# Fitting a nanobody to the strands of SpaK

How does a binder grip a surface where aromatic rings lie among acidic side chains and exposed strand backbone? The rings invite nonpolar cover, while the carboxylates and backbone need polar partners wherever water is displaced. This is the problem posed by a site on the subtilin biosynthesis sensor protein SpaK from Agathobacter.

Target sequence: MKFRTENEFTHFKFSDVHVSDIMMSFGTFKICLDNVIIKADNSKNRDIRDMRTNGLILKLSDANIISFIREGFKTYDADGNLKNTTADEEIEETDYIDTFNNFLDGYAYLIEKENENYTFVFDGTDERSYTLIVSASKDECEWDRFMNIEA

Starting nanobody sequence: QWQLVESGGGLVQAGGSLRLSCTASGFIPNLSKMGWYRQTAGNEREWVAFINIAGYTNYADSVKGRFTISRDNAKNTVYLQMNSLKPEDTAVYYCAAYLRFPGENREIEMYWGQGTPVTVSS

Co-folded model of the target and the binder:
């Protein structure tokens, strides 16, 4: 059995989720996520409490990548002295698909929606942090089961 | 303000075990990870393992199956359980924190501890 919602993004919690697949094709962005929280107020959640699922597909329609950054950082030694600064790097459009490979079997710390923009904060398998912003007209979530959140 | 305090290093025979600890003295943002690097003389620091605040782990290939990283959120402490140690694991082990602070000027900061030496004798 499959459960499906449309434009209920805020009725899920996407924090520290595992990324098992990610793709962008023909104006559709899809990402497959494990350990997604399905909030108690989600229209398909009958348990009146938060639940979780694996294998949740988030699909964004009319999707456009409007920002894709390999994040820089400052490095401090044990005494608190700044030792290095690595600058932000903009991912070139021709590199988008290859860069998605760094996210497979990795984690998204956070996925947030503000207006029509969806911001993904990824931890890459190259041990770098990435921020991806996708504009979209619609979000859809699809999953096949509800699992208890272990106490 | 921010400080990482490591402990647990020492001398151990090949095949033995050690447990390293690292305690953070400051606020750990939800979008953060902590872990370990190691360094031998004359080489750059080598990533070993990270754990994020939700408990998800990642390991370098050279330590998979032998090392286990874990955390105690109540104590702001991460642990590295090192089993089946080999002489090539001899290094100074550095705790590291990769912090993503929320706020208007999103900042990413990486902090190092002072290091704890581990020697594995044959």
């Amino acid at each position: 059995m499959k459960f499906r919602t449309e434009n209920e993004f805020t009725h899920f919690k996407f924090s520290d989720v595992h990324v098992s697949d990610i793709m962008m094709s023909f104006g559709t962005f899809k990402i497959c996520l494990d350990n997604v929280i399905i909030k108690a107020d989600n229209s398909k959640n009958r348990d009146i409490r938060d639940m979780r699922t694996n294998g949740l597909i988030l699909k964004l329609s009319d999707a456009n990548i409007i920002s894709f950054i390999r994040e820089g950082f400052k490095t401090y030694d044990a005494d608190g002295n700044l030792k290095n600064t690595t600058a932000d790097e903009e991912i070139e459009e021709t590199d988008y698909i290859d860069t998605f490979n760094n996210f497979l079997d990795g984690y998204a710390y956070l996925i947030e929606k503000e207006n029509e923009n969806y911001t993904f904060v990824f931890d890459g398998t190259d041990e770098r942090s990435y921020t991806l912003i996708v504009s979209a007209s619609k979000d859809e979530c699809e999953w096949d089961r509800f699992m208890n959140i272990e106490a | 303000q921010w400080q990482l305090v490591e402990s647990g290093g020492g001398l151990v025979q090949a095949g033995g075990s050690l447990r390293l600890s690292c305690t953070a003295s400051g606020f750990i943002p939800n979008l953060s990870k902590m872990g370990w690097y190691r360094q031998t003389a004359g080489n750059e620091r080598e990533w070993v393992a990270f754990i994020n605040i939700a408990g998800y782990t990642n390991y370098a290939d050279s330590v998979k199956g032998r090392f286990t990283i874990s955390r105690d959120n109540a104590k702001n402490t991460v642990y590295l359980q090192m089993n089946s140690l080999k002489p090539e694991d001899t290094a100074v082990y550095y705790c590291a924190a990769y912090l993503r602070f929320p706020g208007e000027n999103r900042e990413i900061e990486m902090y190092w501890g002072q290091g704890t030496p581990v020697t594995v004798s044959s």

All structures and binding effects here are predicted by computation, not measured in a laboratory. Numbering runs sequentially along each chain, without an antibody scheme. Each step compares a variant with the working design, the best one so far.

## R100H

The binder's Arg100, in CDR3, forms a salt bridge with target Glu71, rests against Val121 and hydrogen-bonds to Ser129 and Thr131. What happens with histidine?

Predicted binding hardly changes. His100 keeps only the Ser129 bond but meets target Tyr109, which may offset the losses. Arginine stays.

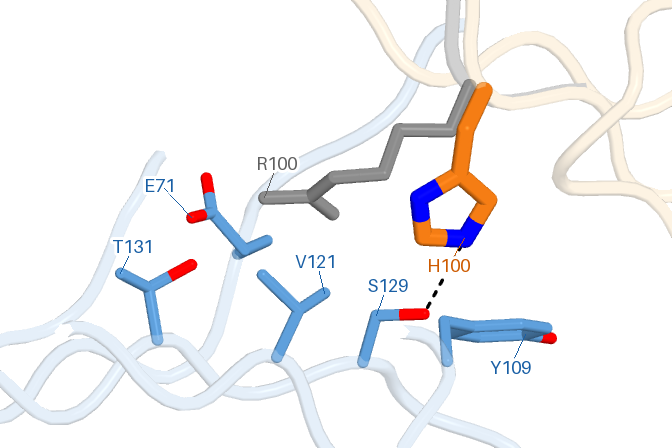
R100H near target Glu71, Tyr109, Val121, Ser129 and Thr131, with the old side chain gray, the new one orange and target residues blue. The close-ups each come from a single predicted structure, whose polar contacts are dashed; the text counts only contacts that most of the models share.

## Y98D

Tyr98 in CDR3 lies against target Phe73 and Ser129. How does aspartate fare there?

It is expected to hurt badly and is dropped. No reliable pose emerges, so the reason is an inference: it removes a ring and brings negative charge toward an acidic surface.

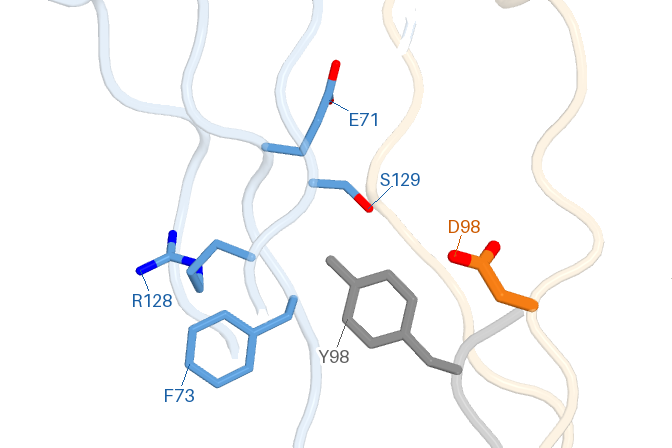
Y98D with target Glu71, Phe73, Arg128 and Ser129.

## N105E

CDR3's Asn105 has no lasting contact with the target. Does a negative charge here matter?

The expected effect is negligible, and asparagine remains. Glutamate finds no steady partner either, so its charge probably stays in water.

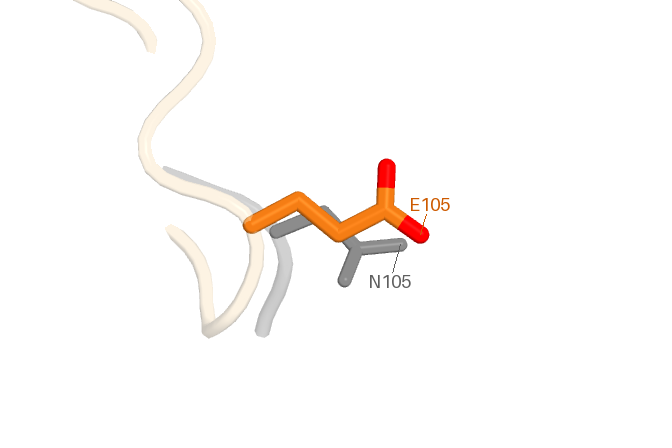
N105E, with no target residue near enough to draw.

## R100N

Binder Arg100 still reaches target Glu71, Val121, Ser129 and Thr131. What follows from a short, neutral asparagine?

The prediction is about level, so arginine stays. Asn100 retains just the Ser129 hydrogen bond. As with histidine, the salt bridge appears dispensable.

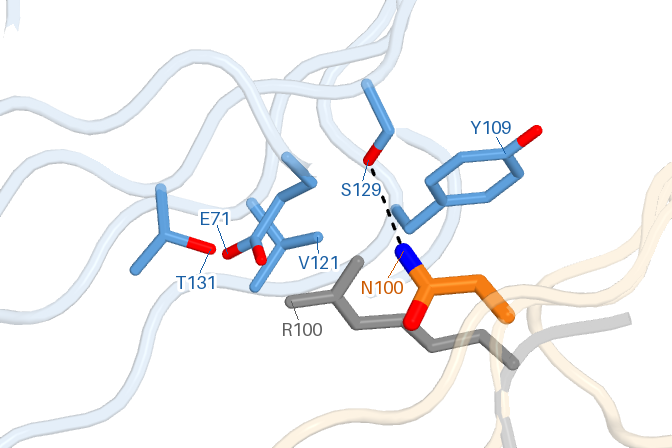
R100N with target Glu71, Tyr109, Val121, Ser129 and Thr131.

## F50Y

Phe50 in CDR2 grazes target Glu127. What does adding a hydroxyl do?

It is expected neither to help nor to hurt, and is not kept. Tyr50 makes no persistent target contact, suggesting that the hydroxyl has no partner there.

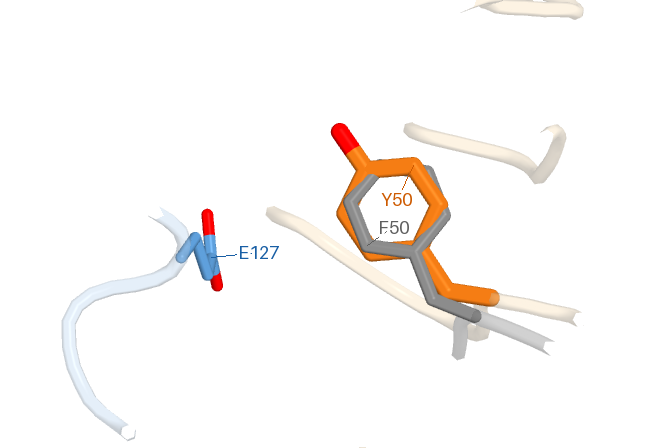
F50Y beside target Glu127.

## K33E

Lys33 in CDR1 sits against target Asp123 in a salt bridge. What if its charge is reversed?

Reversal is expected to hurt severely, so lysine stays. The variant has no dependable pose, plausibly because an attraction becomes a repulsion between carboxylates.

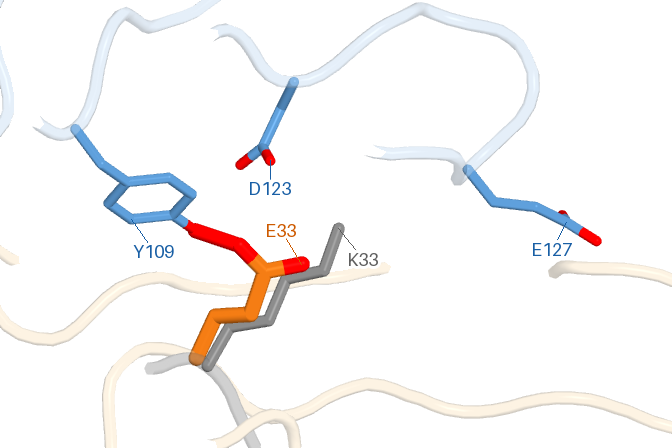
K33E with target Tyr109, Asp123 and Glu127.

## I108T

Ile108 in CDR3 touches target Glu71 and Phe73, and its backbone hydrogen-bonds to that of Lys74. How does the smaller, more polar threonine compare?

The two are predicted to bind alike, and isoleucine remains. Thr108 loses Glu71 but holds Phe73 and the backbone bond, perhaps because it too is beta-branched and suits a strand. Elsewhere, binder Phe50 gains contact with target Glu127, and binder Arg100 loses its bond to target Ser129.

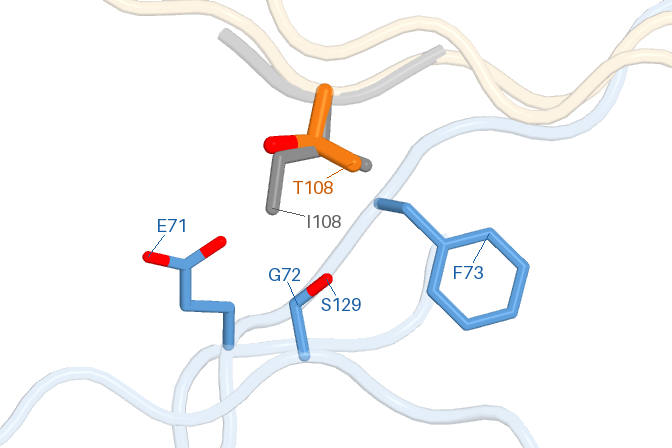
I108T with target Glu71, Gly72, Phe73 and Ser129.

## K33W

Binder Lys33 pairs with target Asp123. What does a large, neutral tryptophan do in its place?

It is expected to hurt greatly and is set aside, with no trustworthy pose. Since neutral and acidic replacements both fare badly, the lost salt bridge is a likely common cause, although bulk may contribute here.

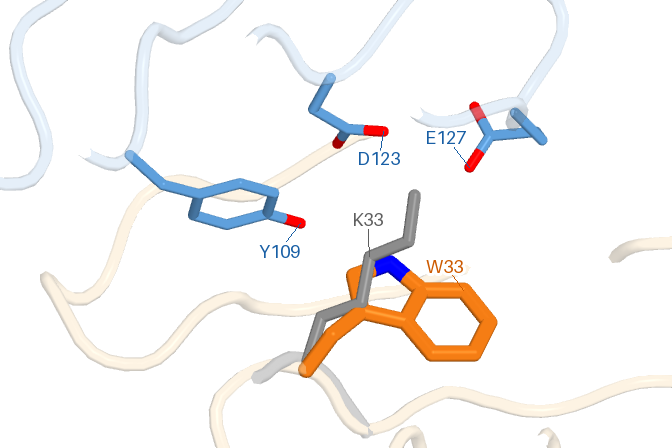
K33W laid onto the earlier design's pose, with target Tyr109, Asp123 and Glu127.

## Y111D

Tyr111 in CDR3 leans on target Tyr76. What comes of trading its ring for a carboxylate?

The trade is expected to hurt, so tyrosine stays. In a shifted pose, Asp111 makes a backbone bond with target Tyr76, touches Asp77 and forms a salt bridge with Lys83. Binder Phe50 gains target Glu127, but binder Leu31, Arg100 and Ile108 lose their packing against target Tyr109, Val121 and Glu71, respectively. Binder Glu107 bonds to target Ser129 while approaching the like-charged Asp123. Those losses and that repulsion probably outweigh the new bridge.

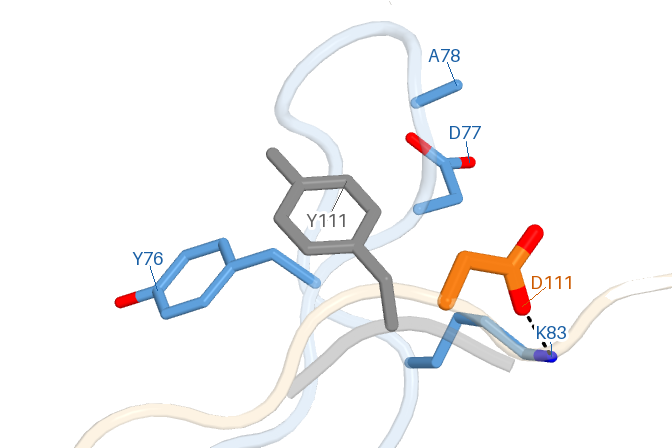
Y111D, the old binder laid onto the new pose, with target Tyr76, Asp77, Ala78 and Lys83.

## P102L

Pro102 in CDR3 makes no consistent target contact. What changes with leucine?

This mutation is expected to help, and it enters the working design. Leu102 settles against target Tyr109, which binder Leu31 gives up. Leucine may cover that ring better from here, and removing proline may also free the loop.

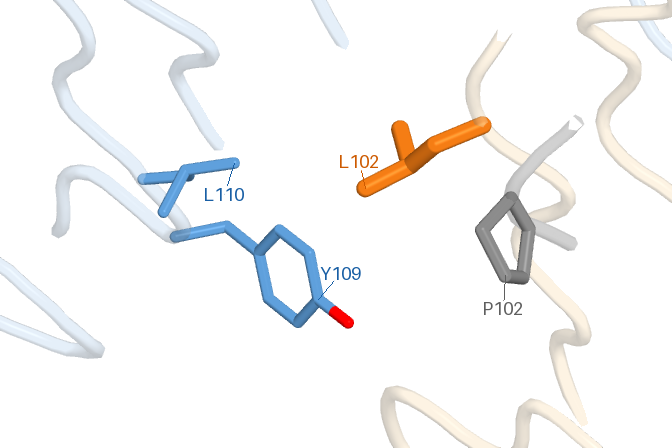
P102L with target Tyr109 and Leu110.

## E107Y

CDR3's Glu107 lies along target Lys74 in a salt bridge. How does tyrosine fare instead?

Little difference is predicted, and glutamate is retained. The tyrosine has no stable target contact, which suggests that the bridge is worth little, perhaps because water competes for both charges.

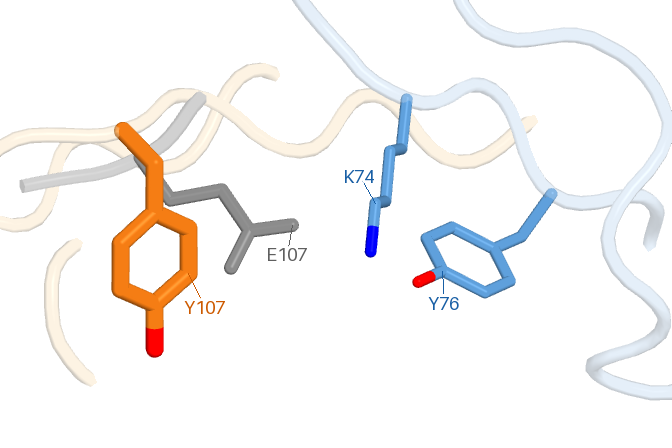
E107Y with target Lys74 and Tyr76.

## M110I

Met110 in CDR3 contacts target Phe73 and Thr75 while pairing its backbone with Lys74 and Tyr76. Does isoleucine alter the outcome?

Isoleucine is expected to help and is carried forward with P102L. It keeps the same partners, and binder Tyr37 loses a hydrogen bond to target Glu127, so the contacts do not explain the gain. A less flexible, beta-branched side chain may steady the paired strand.

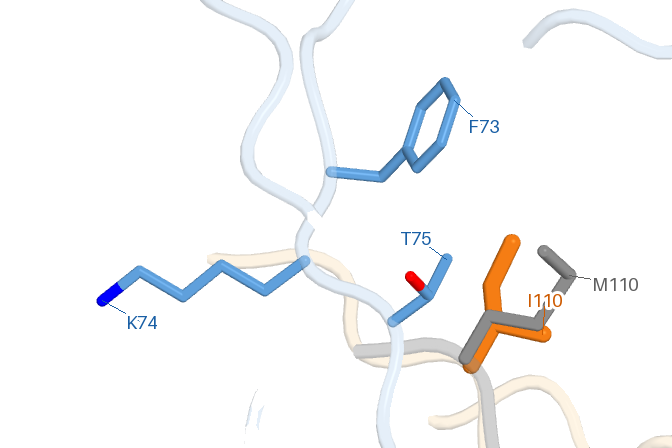
M110I with target Phe73, Lys74 and Thr75.

## Y111F

Binder Tyr111 rests on target Tyr76. What if only its hydroxyl is removed?

Expected binding holds steady, and the working design is unchanged. Phe111 keeps the contact. Alongside the aspartate result, this points to the ring as the useful part.

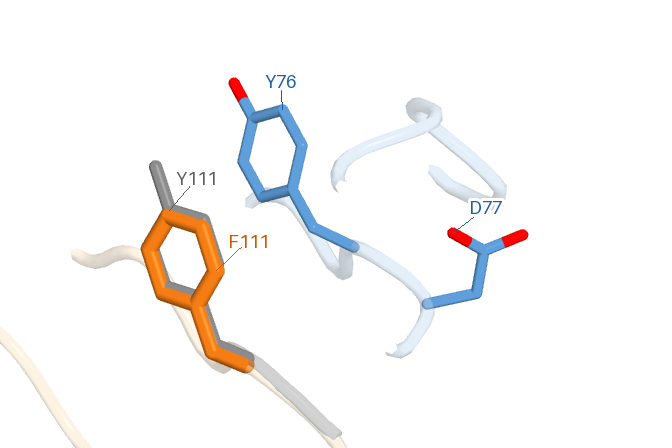
Y111F with target Tyr76 and Asp77.

## A54S

Ala54 in CDR2 touches target Asp16. What is the effect of serine?

The mutation is predicted to be neutral and is left out. Ser54 adds a hydrogen bond to Asp16, while binder Tyr98 loses one to target Ser129 and binder Ile110 leaves target Thr75. These changes may cancel.

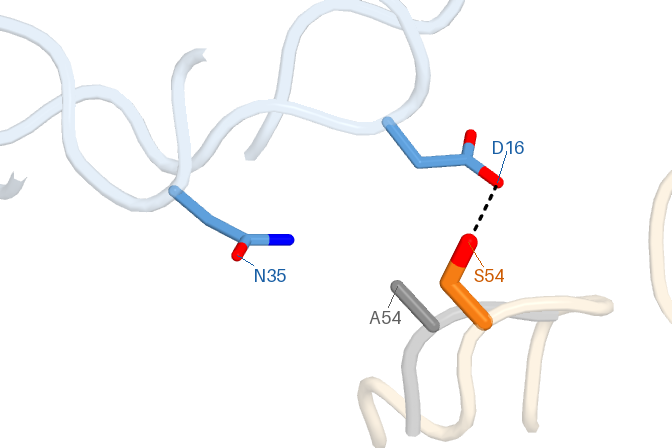
A54S with target Asp16 and Asn35.

## N58H

Asn58 in CDR2 only brushes target Gly124 and Thr125. How does a larger histidine do?

No real change is expected, so asparagine stays. His58 fits against target Tyr107 and Thr125, but binder Tyr98 loses its bond to target Ser129, possibly offsetting the added contact.

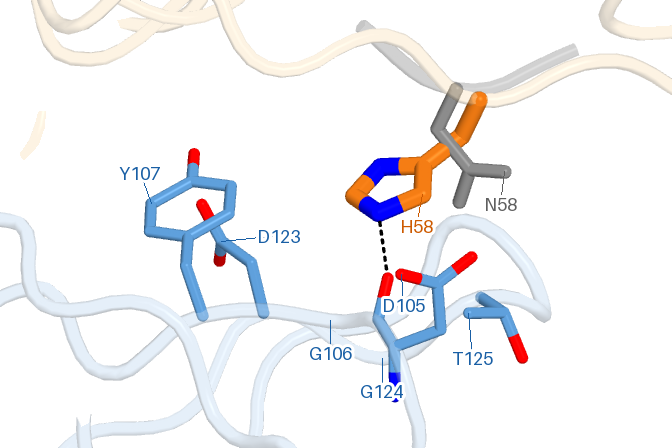
N58H with target Asp105, Gly106, Tyr107, Asp123, Gly124 and Thr125.

## L102I

In the current working design, binder Leu102 lightly touches target Tyr109 and Leu110. Does moving its branch point matter?

The isomers come out about even in the prediction, and leucine remains. Ile102 lies against target Tyr109, so either aliphatic shape seems to serve.

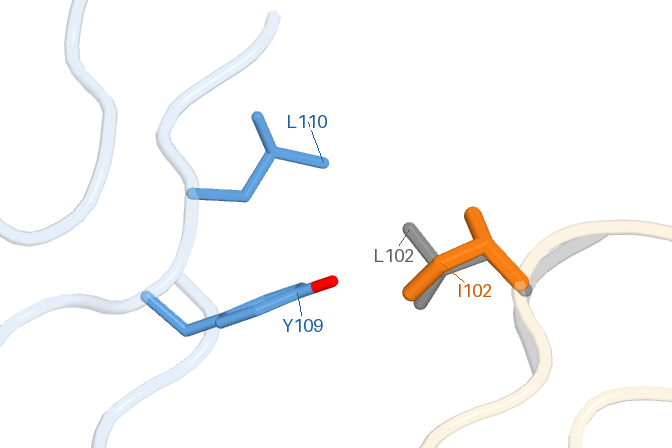
L102I with target Tyr109 and Leu110.

## Y98H

Binder Tyr98 now hydrogen-bonds to target Ser129. What happens with histidine's smaller ring?

The swap is expected to help and joins the working design. His98 itself only skims target Glu127, but binder Lys33 gains a salt bridge to that residue. Binder Phe50 also meets Glu127, and binder Trp47 reaches target Asp126. A smaller ring without aspartate's negative charge may let the binder settle against this acidic patch.

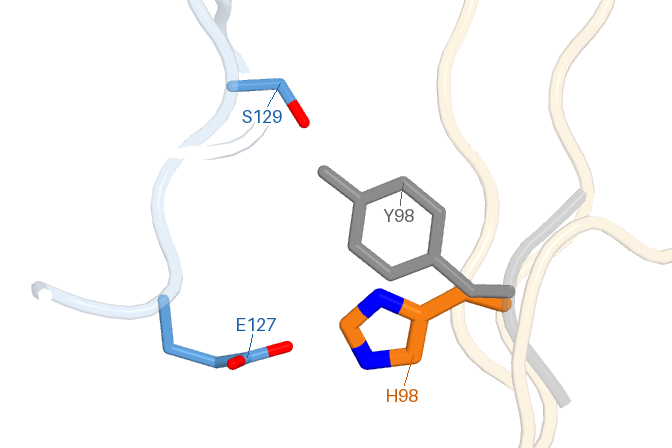
Y98H with target Glu127 and Ser129.

## E109D

Glu109 in CDR3 lies against target Tyr76. What does shortening it by one carbon do?

Predicted binding is much the same, and glutamate stays. Asp109 still touches Tyr76, so the extra reach appears unnecessary.

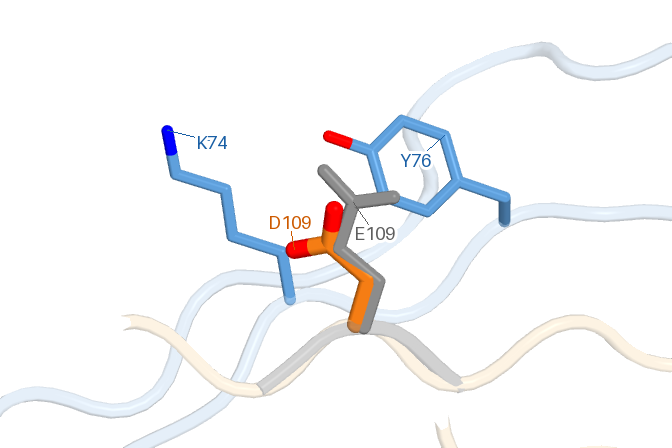
E109D with target Lys74 and Tyr76.

## P102L+M110I+Y98H

The best design overall carries these three mutations, which together are expected to help greatly relative to the start.

Final sequence: QWQLVESGGGLVQAGGSLRLSCTASGFIPNLSKMGWYRQTAGNEREWVAFINIAGYTNYADSVKGRFTISRDNAKNTVYLQMNSLKPEDTAVYYCAAHLRFLGENREIEIYWGQGTPVTVSS

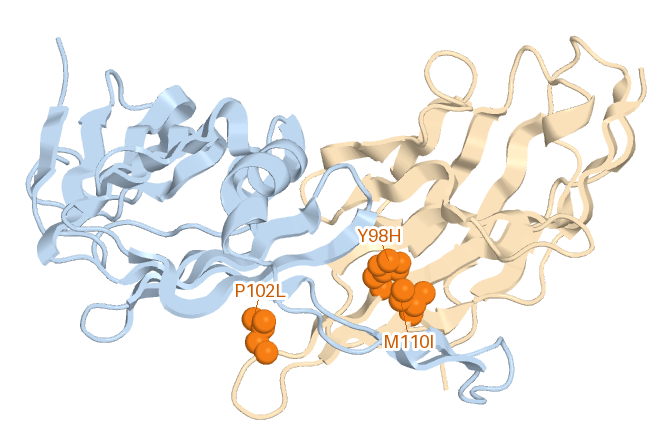
The whole final complex, target pale blue and binder pale orange, with side chains that differ from the start as orange spheres.

What, then, does SpaK want from a binder? The predictions favor a strand, running from binder Ile108 to framework Trp112, that pairs its backbone with target Lys74, Tyr76 and Ala78. Along it, they prefer isoleucine to methionine at binder position 110 and an aromatic ring to aspartate at 111. At binder position 102, they favor leucine or isoleucine against target Tyr109.

Facing target Asp123 and Glu127, the predictions favor lysine at binder position 33 and histidine at 98. Salt bridges are unequal: that of Lys33 looks essential, whereas those of binder Arg100 and Glu107 can each go at little predicted cost. Binder positions 50, 54, 58, 105, 108 and 109 tolerate the mutations tried. The changes to avoid, on these predictions, are an acidic side chain at binder position 33, 98 or 111, and a bulky neutral ring in place of Lys33.